The binder covers a surface of diphthamide biosynthesis protein 4 from Echinacea that runs along a helix and continues over neighbouring strands and loops. The sequence used may represent just one domain of this target. Nothing here is measured: all structures and effects on binding are computed predictions.

Target sequence: MQPAPDEDLYTILESSSSASYQELKANYRKLILKYHPDKLNEEERDVSSFEFQRLDQAWKILSNPGLRHQYDTQQRADQLTSALVHDEIELHEMTWHQDDLTYIYPCRCGGDYTLSRNHASGSRTVNCSNCSLYINVSVEQQPDKSTQNDMTKR

Starting binder sequence: PPHLSPKERDRLRKLRILTARLAEIQRDHKNYIKNGLNHPRVLRRMAEDIKLYTEVIEFLEAQ

Structure prediction before any mutation:
């Protein structure tokens, strides 16, 4: 007997948390047919009975709008108690400061998030200079940004 | 104090954490405006977070 790594109910239905009722229903129908115990040998039936029960429990909750709302709100409570990411932003939403060659974005605490031009590639986590909050900044891969100001020749 | 189930202890823990965070966001929001700061996205995000935290706290209190 093995405990499956329990995922949230949307994962059990192979669905997004933003899925419509119709998407959830279609996925449920597909999965329930796959794991129906009457169509399996004895070893497959034991595993399938567990999966069938998980599918039925997930569907019971997610097919009911009130129960789904309660589930979603509980999931949000869990998410909010975990990481302290303030925001996810794109590089162009930050303010460029030429004097320092940095991008700056204001923190709600009154401090700043500062990202140097040299680090403007990929996705970056930037901590506030004044508090424990952080943001994730999405940046594109860039060629050498200092070609004009660099001793590098063609 | 009564003995609490693991589920009730977890609920109360989340209430403590979220209530403290809501107070921090509300303080930051008030101070942000008081200090003359007005970045629209920062203000909107704080307002959205205050609403979200309030709804979640009320939900947990009703459990």
């Amino acid at each position: 007997m093995q405990p499956a790594p329990d995922e949230d109910l949307y994962t059990i239905l192979e669905s997004s948390s933003s899925a419509s009722y119709q998407e959830l229903k279609a996925n449920y129908r597909k999965l329930i047919l796959k794991y129906h115990p009457d169509k399996l040998n004895e070893e497959e039936r034991d595993v399938s009975s567990f999966e069938f029960q998980r599918l039925d429990q997930a569907w019971k909750i997610l097919s009911n709008p009130g129960l789904r709302h309660q589930y979603d709100t509980q999931q949000r409570a869990d998410q909010l108690t975990s990481a302290l990411v303030h925001d996810e932003i794109e590089l162009h939403e930050m303010t460029w400061h030429q004097d320092d060659l940095t991008y700056i974005y204001p923190c709600r605490c009154g401090g700043d998030y500062t990202l140097s031009r040299n680090h403007a590639s990929g996705s970056r986590t930037v901590n506030c200079s004044n508090c424990s909050l952080y943001i994730n900044v999405s940046v594109e891969q860039q060629p050498d940004k200092s070609t004009q100001n660099d001793m590098t020749k063609r | 104090p009564p003995h609490l189930s693991p589920k009730e202890r977890d609920r109360l823990r989340k209430l403590r954490i979220l209530t403290a965070r809501l107070a921090e966001i509300q303080r930051d929001h008030k101070n942000y405006i008081k200090n003359g700061l007005n970045h629209p996205r920062v203000l909107r995000r704080m307002a959205e977070d205050i609403k979200l935290y309030t709804e979640v706290i009320e939900f947990l209190e009703a459990q």

The starting design is a 63-residue minibinder that presents two helices to the target. One part of its interface lies along the target helix from Q70 to T81, and the other meets target D87, E93, P106 and R108. Each step mutates the best design so far, called the reference, and is judged against it. Mutations always refer to the binder.

## Step 1: L18E

L18, in the binder's first helix, rests against target A77, L80 and T81. If L18E were made, binding would probably be severely compromised. The model finds no reliable placement for the mutant, plausibly because a charged carboxylate is costly to bury against this largely nonpolar patch. The starting design remains the reference.

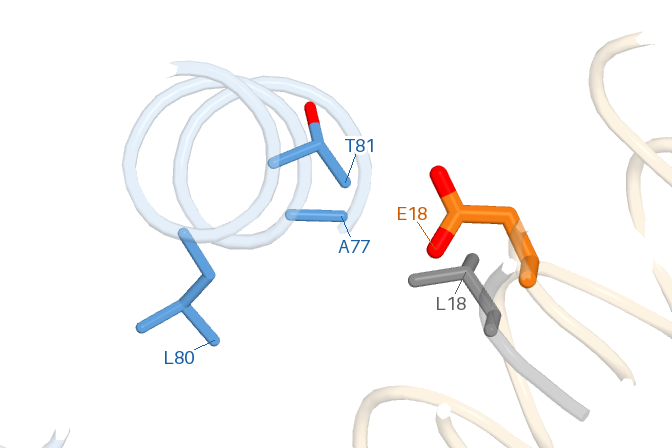
L18E is shown with the old side chain in gray, the new one in orange, and target A77, L80 and T81 in blue. Throughout, dashed lines are the polar contacts of just the one model drawn; the text follows the consensus of the predictions, so the two can differ.

## Step 2: R21P

R21, also in the first helix, hydrogen bonds to the backbone of target L80 and lies against T81 and L84. In this binder, R21P is predicted to reduce binding, and it is not kept. The proline only grazes target R108. It cannot donate the lost hydrogen bond and may also distort the helix, either of which could explain the decline.

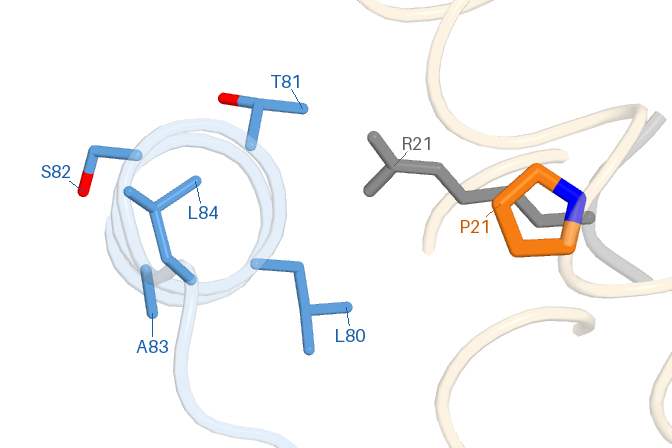
R21P is shown beside the target stretch from L80 to L84.

## Step 3: K14Q+F59W

K14, in the first helix, forms a salt bridge with target D78 and touches T81, while F59, in the second, covers target Q70, T73 and Q74. Against the reference, K14Q+F59W is predicted to give a better binder, and both mutations are carried forward.

Q14 hydrogen bonds to target Q74 and D78 and contacts A77 and T81, while W59 keeps the partners of the phenylalanine. An amide that both donates and accepts hydrogen bonds may suit this polar site, and the larger ring may cover more surface, but their contributions cannot be separated.

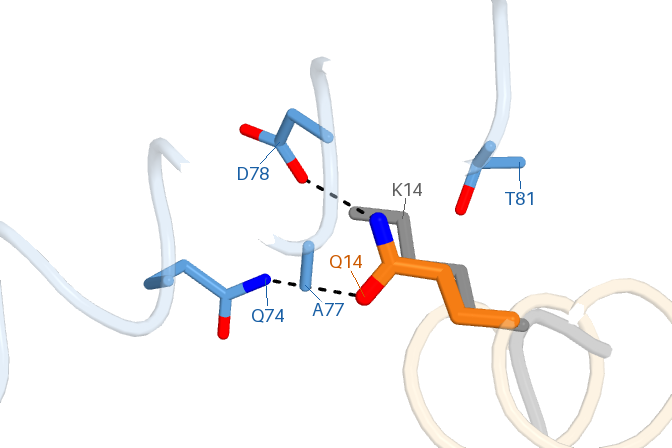
K14Q is shown with target Q74, A77, D78 and T81.

## Step 4: L18Y

In the new reference, L18 sits against target L80 and T81. When L18Y is introduced, predicted binding declines sharply, so leucine stays. The tyrosine instead meets target Q74 and A77 and hydrogen bonds to D78, while binder Q14 loses its own bond to D78 and binder I17 leaves T81. The ring seems too bulky for the leucine's place, gaining contacts at its neighbours' expense.

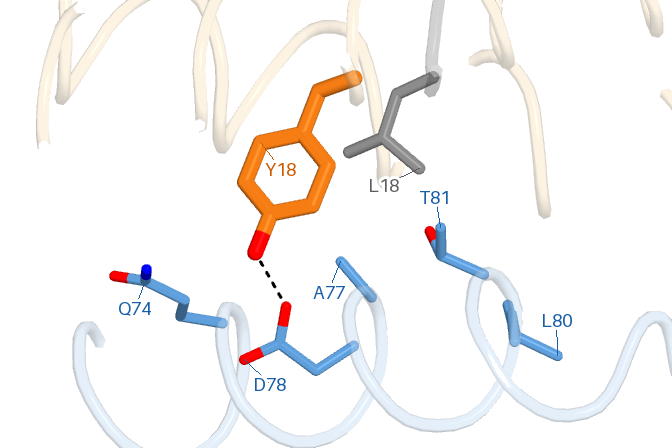
L18Y is shown with target Q74, A77, D78, L80 and T81.

## Step 5: R21K

R21 now hydrogen bonds to the target backbone at L80, T81 and A83, where the helix gives way to a loop. If R21K were made, binding would probably improve, and this mutant becomes the reference. Lysine bonds to the same residues, so the contacts do not explain the gain. Its compact ammonium group may simply fit better among the carbonyls at the helix end.

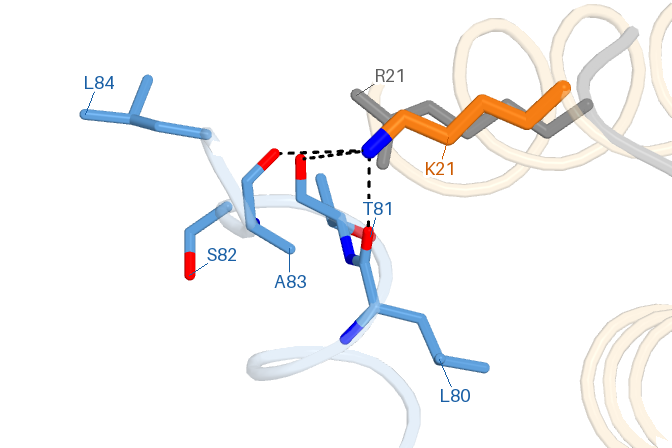
R21K is shown with target L80, T81, S82, A83 and L84.

## Step 6: L18G+D28E

Both positions lie in the first helix, L18 against target L80 and T81, and D28 in a salt bridge with target R108. In this binder, L18G+D28E is expected to reduce binding greatly, and the pair is discarded. No dependable bound arrangement emerges. Glycine removes the nonpolar side chain and favors helices poorly, making it the likelier cause, although D28E is not tested alone.

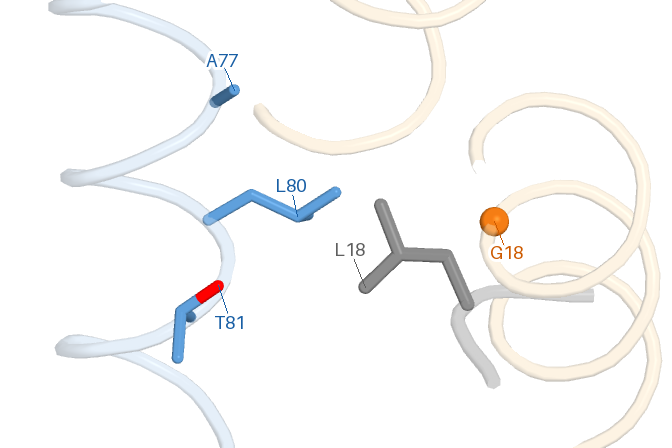
L18G is shown with target A77, L80 and T81.

## Step 7: L52E

L52, in the second helix, leans on target R76 and L80. Against the reference, L52E is predicted to leave binding about the same, and it is not adopted at this step. Glutamate keeps both contacts and adds a salt bridge with R76, while binder Q14 loses touch with target A77. The cost of desolvating the charges may offset their attraction.

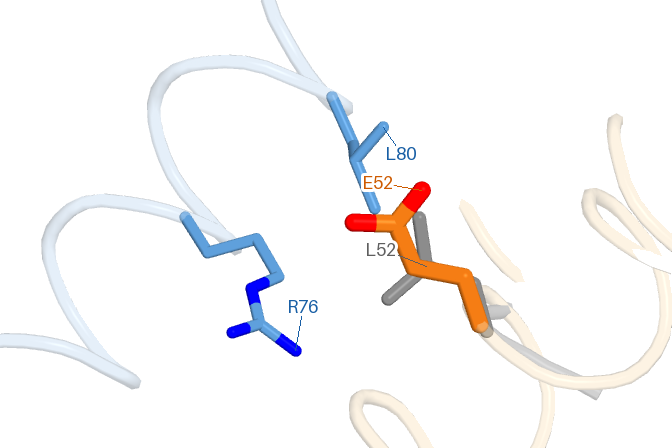
L52E is shown with target R76 and L80.

## Step 8: R45Y

R45, in the second helix, hydrogen bonds to the backbone of target H86 and forms a salt bridge with D87. When R45Y is introduced, modelled binding holds roughly steady, and the reference stands.

The tyrosine finds no stable partner, and the binder shifts. Its K21 loses the backbone bonds to target L80 and T81, while its R13, R16 and I17 reach target T125, N127 and L84, respectively. These gains may balance the losses, so an unchanged outcome need not mean an unchanged interface.

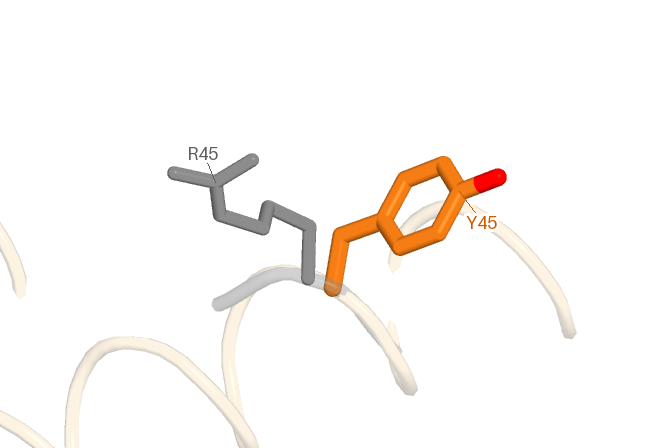
R45Y is shown with the old binder laid onto the new pose and no target residue near enough to draw.

## Step 9: Q14R

Q14 hydrogen bonds to target Q74 and D78 and touches A77 and T81. If Q14R were made, binding would probably be compromised, so glutamine is retained. Arginine forms a salt bridge with D78 and still touches T81, but gives up Q74 and A77. Binder K21 also loses its bond to target T81, and binder L60 its contact with A77. The charge pair apparently fails to repay these combined losses.

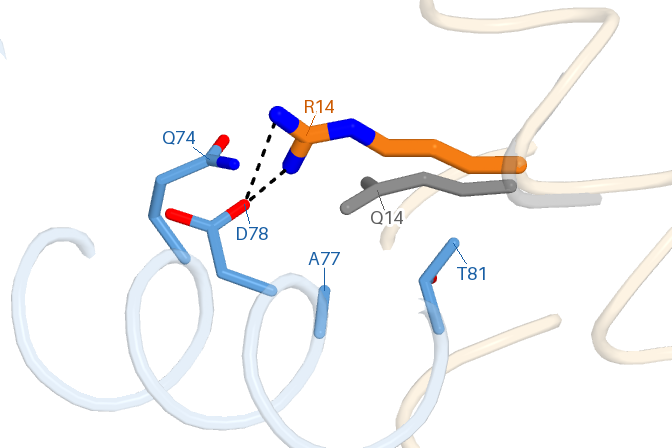
Q14R is shown with target Q74, A77, D78 and T81.

## Step 10: D10N+R13Y+R45K+L52E

In the first helix, D10 lies near the like charge of target D78, and R13 only brushes target T81. In the second, R45 engages target H86 and D87, and L52 contacts target R76 and L80. In this binder, D10N+R13Y+R45K+L52E is predicted to boost binding, and all four mutations enter the reference.

N10 removes the like-charge pairing, Y13 settles against T81, and E52 forms a salt bridge with R76. K45 keeps the H86 backbone bond but not the salt bridge to D87, which passes to binder R41. R41 also gains a bond to the backbone of target E88, and binder V42 reaches target Y105. Reduced repulsion and added packing are plausible causes, but no single mutation can be credited, and L52E alone is about neutral.

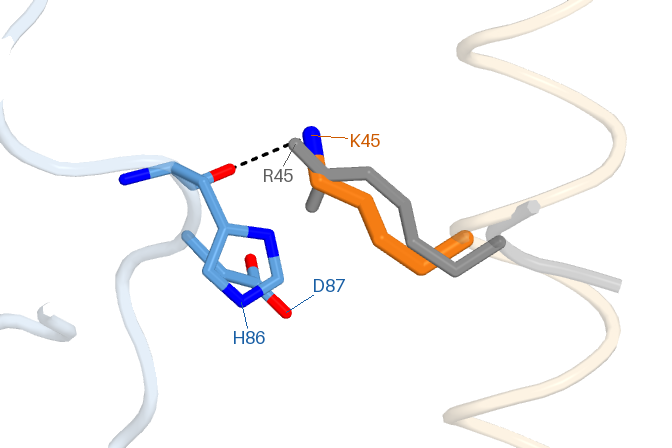
R45K is shown with target H86 and D87.

## Step 11: P2S+K34A+A47S+K51A

P2 lies in the N-terminal loop, K34 in the first helix, and A47 and K51 in the second, none in lasting contact with the target. Against the reference, P2S+K34A+A47S+K51A is predicted to leave binding essentially unchanged, and the set is not kept. The replacements also stay clear of the target, which probably explains the tolerance.

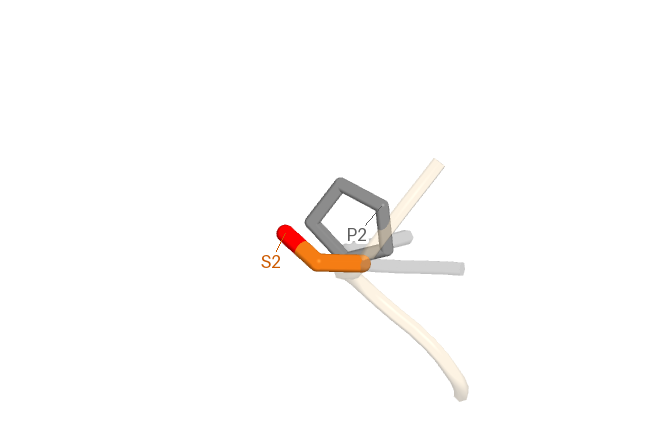
P2S is shown with no target residue close enough to draw.

## Step 12: E52L

E52 touches target L80 and forms a salt bridge with R76. When E52L restores the original leucine, computed binding holds about steady, and the reference keeps glutamate. Leucine contacts both residues without the charge pair. Together with step 7, this suggests that the salt bridge brings little net advantage over nonpolar contact.

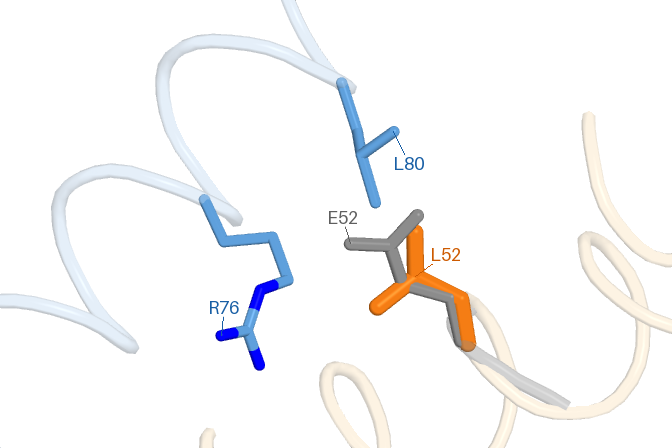
E52L is shown with target R76 and L80.

## Step 13: I17A+E24D+K45R+E52D

In the first helix, I17 rests on target T81 and E24 skims target R108. K45 meets target H86 and D87, and E52 spans target R76 and L80. If I17A+E24D+K45R+E52D were made, binding would probably weaken, so the reference is retained.

A17 hardly reaches T81, and D52 keeps the R76 salt bridge but no longer lies against R76 or L80. D24 stays marginal, and R45 regains the D87 salt bridge. Lost packing may outweigh the added charge pair, though the mutations are not separated.

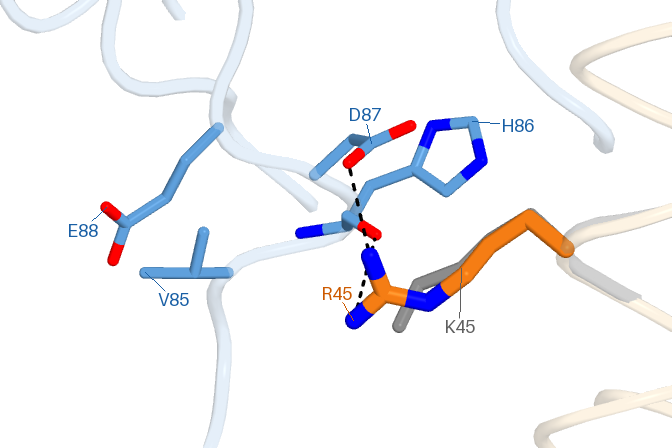
K45R is shown with target V85, H86, D87 and E88.

## Step 14: Q14Y+R41N

Q14 hydrogen bonds to target Q74 and D78. R41, in the second helix, forms salt bridges with target D87 and E93 and bonds to the E88 backbone. In this binder, Q14Y+R41N is expected to reduce binding, and neither mutation is kept.

Y14 retains a bond to D78 but not Q74, and N41 makes only glancing contact with target Y105. Binder V42 and K45 lose their respective links to target Y105 and H86. A short, neutral residue probably cannot replace arginine at this acidic patch, although the tyrosine may share responsibility.

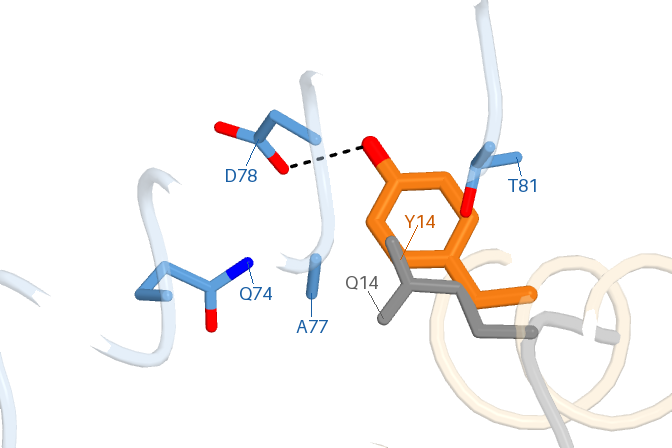
Q14Y is shown with target Q74, A77, D78 and T81.

## Step 15: L18F+L37V+H39L+D49E

L18 contacts target L80 and T81. In the loop between the binder's helices, L37 brushes target G110 and H39 lies on target Y105 and P106, while D49, in the second helix, grazes target H86 and R108. Against the reference, L18F+L37V+H39L+D49E is predicted to give a far poorer binder, and it is set aside.

F18 touches target A77, L80, T81 and L84, but the other replacements hold no contact. The binder shifts, and its K21 loses the bond to the L80 backbone. An oversized ring at position 18 would agree with step 4, though the detached loop may also contribute.

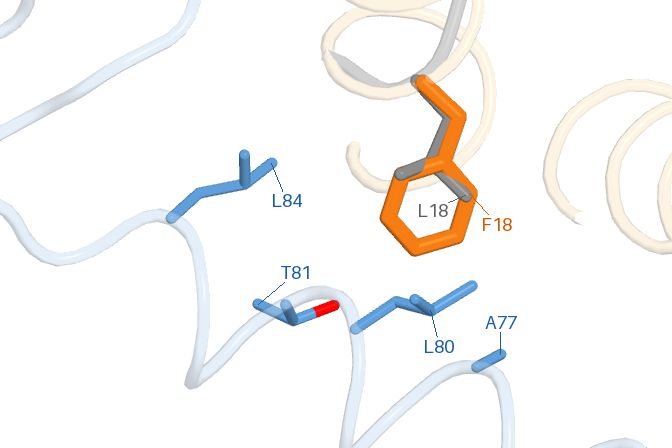
L18F is shown with target A77, L80, T81 and L84, the old binder laid onto the new pose.

## Step 16: E24D+I25V+E52H+Y53K

In the first helix, E24 skims target R108 and I25 rests against it. In the second, E52 pairs with target R76, and both E52 and Y53 touch target L80. When E24D+I25V+E52H+Y53K is introduced, predicted binding declines, and the reference stands.

D24 and V25 behave much like their predecessors, but H52 scarcely reaches R76 or L80, and K53 only grazes L80. Binder K45 and D49 gain salt bridges with target D87 and R108, respectively, although K45 loses its backbone bond. Weaker packing around L80 is a plausible cause.

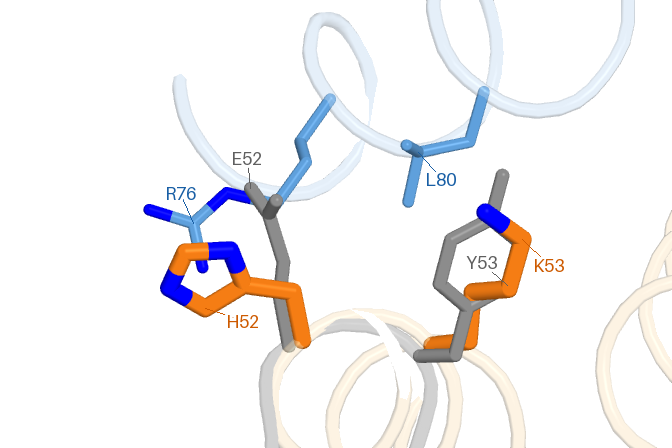
E52H+Y53K is shown with target R76 and L80.

## Step 17: Q14K+W59D

Q14 bonds to target Q74 and D78, while W59 covers target Q70, T73 and Q74 and now hydrogen bonds to Q70. If Q14K+W59D were made, binding would probably be little affected, and the pair is not adopted.

K14 forms a salt bridge with D78, and D59 touches T73 and bonds to target H69. Binder L60 and Q63 gain contacts with target T73 and Q70, while binder Y13 and L18 lose target T81. These exchanges may cancel, and they suggest that neither Q14 nor W59 is indispensable.

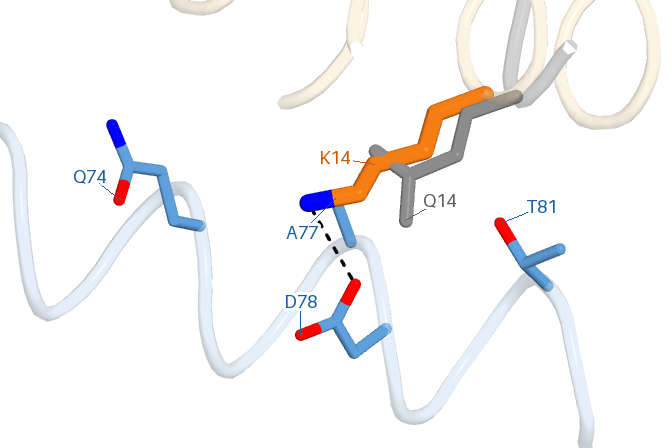
Q14K is shown with target Q74, A77, D78 and T81.

## Step 18: Q63M

Q63, the binder's C-terminal residue, only brushes target Q70. In this binder, Q63M is not predicted to alter binding appreciably, and glutamine stays. Methionine finds no lasting partner, as might be expected at a peripheral chain end. Binder K21 loses its bond to the backbone of target A83 without evident cost.

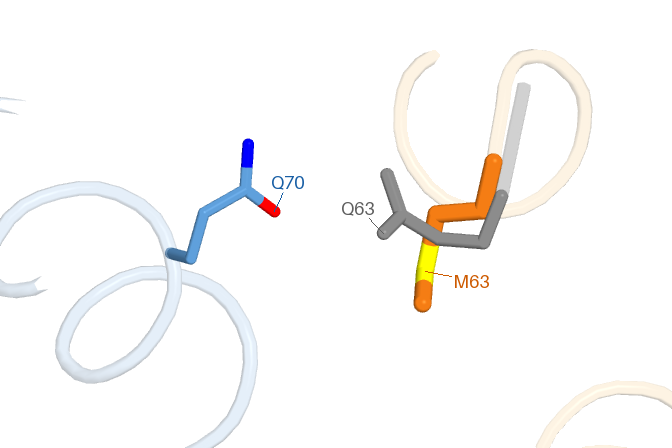
Q63M is shown with target Q70.

## Step 19: L18V+E24L+R41K+V42L

L18 rests on target L80 and T81, and E24 skims target R108. In the second helix, R41 engages target D87, E88 and E93, and V42 contacts target Y105, P106 and R108. Against the reference, L18V+E24L+R41K+V42L is predicted to give a poorer binder, and it is not kept.

V18 preserves the leucine's partners and L24 remains marginal, but K41 retains only a faint contact with E93, and L42 loses Y105. The losses at positions 41 and 42 are the most visible explanation, suggesting that positive charge alone may not replace arginine's branched guanidinium group.

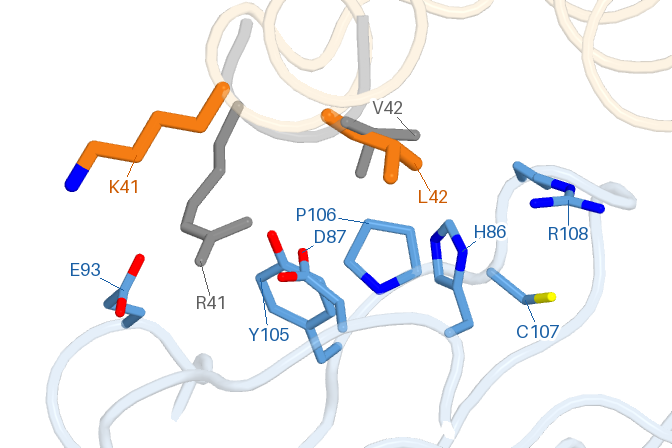
R41K+V42L is shown with target H86, D87, E93 and Y105 to R108.

## The resulting design

The best design overall is the reference established in step 10. It carries D10N+R13Y+K14Q+R21K+R45K+L52E+F59W, has a confidently modelled interface, and is predicted to bind far better than the start.

Final binder sequence: PPHLSPKERNRLYQLRILTAKLAEIQRDHKNYIKNGLNHPRVLRKMAEDIKEYTEVIEWLEAQ

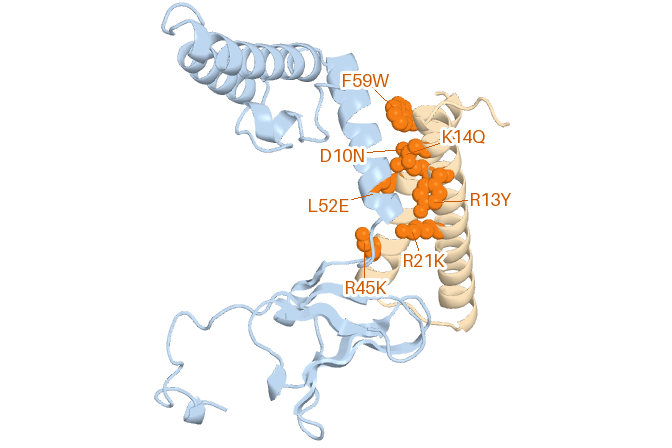
The final complex is shown with the target in pale blue, the binder in pale orange, and side chains that differ from the start as orange spheres.

Along the target helix, the predictions favor a medium-sized aliphatic residue at binder position 18, with I17, E52, Y53 and V56 completing the packing around target L80 and T81. Glutamate or tyrosine at 18 is heavily penalized, as are combinations containing glycine or phenylalanine. At position 21, lysine is preferred to arginine for bonding to the target backbone, and proline is disfavored. Glutamine suits position 14 better than arginine. A neutral residue at 10 and aromatic rings at 13 and 59 accompany predicted gains, though only in combinations.

Over the strands and loops, the predictions favor keeping binder R41 against target D87 and E93, again on evidence from combined mutations. Binder H39 and V42 cover target Y105 and P106, while binder I25, D28, Y32 and M46 surround target R108. Position 52 accepts leucine or glutamate, both able to lie across target R76 and L80, and positions away from the interface appear tolerant. The main trade to avoid is giving up packing and hydrogen bonds for an extra salt bridge, which repeatedly fails to improve predicted binding.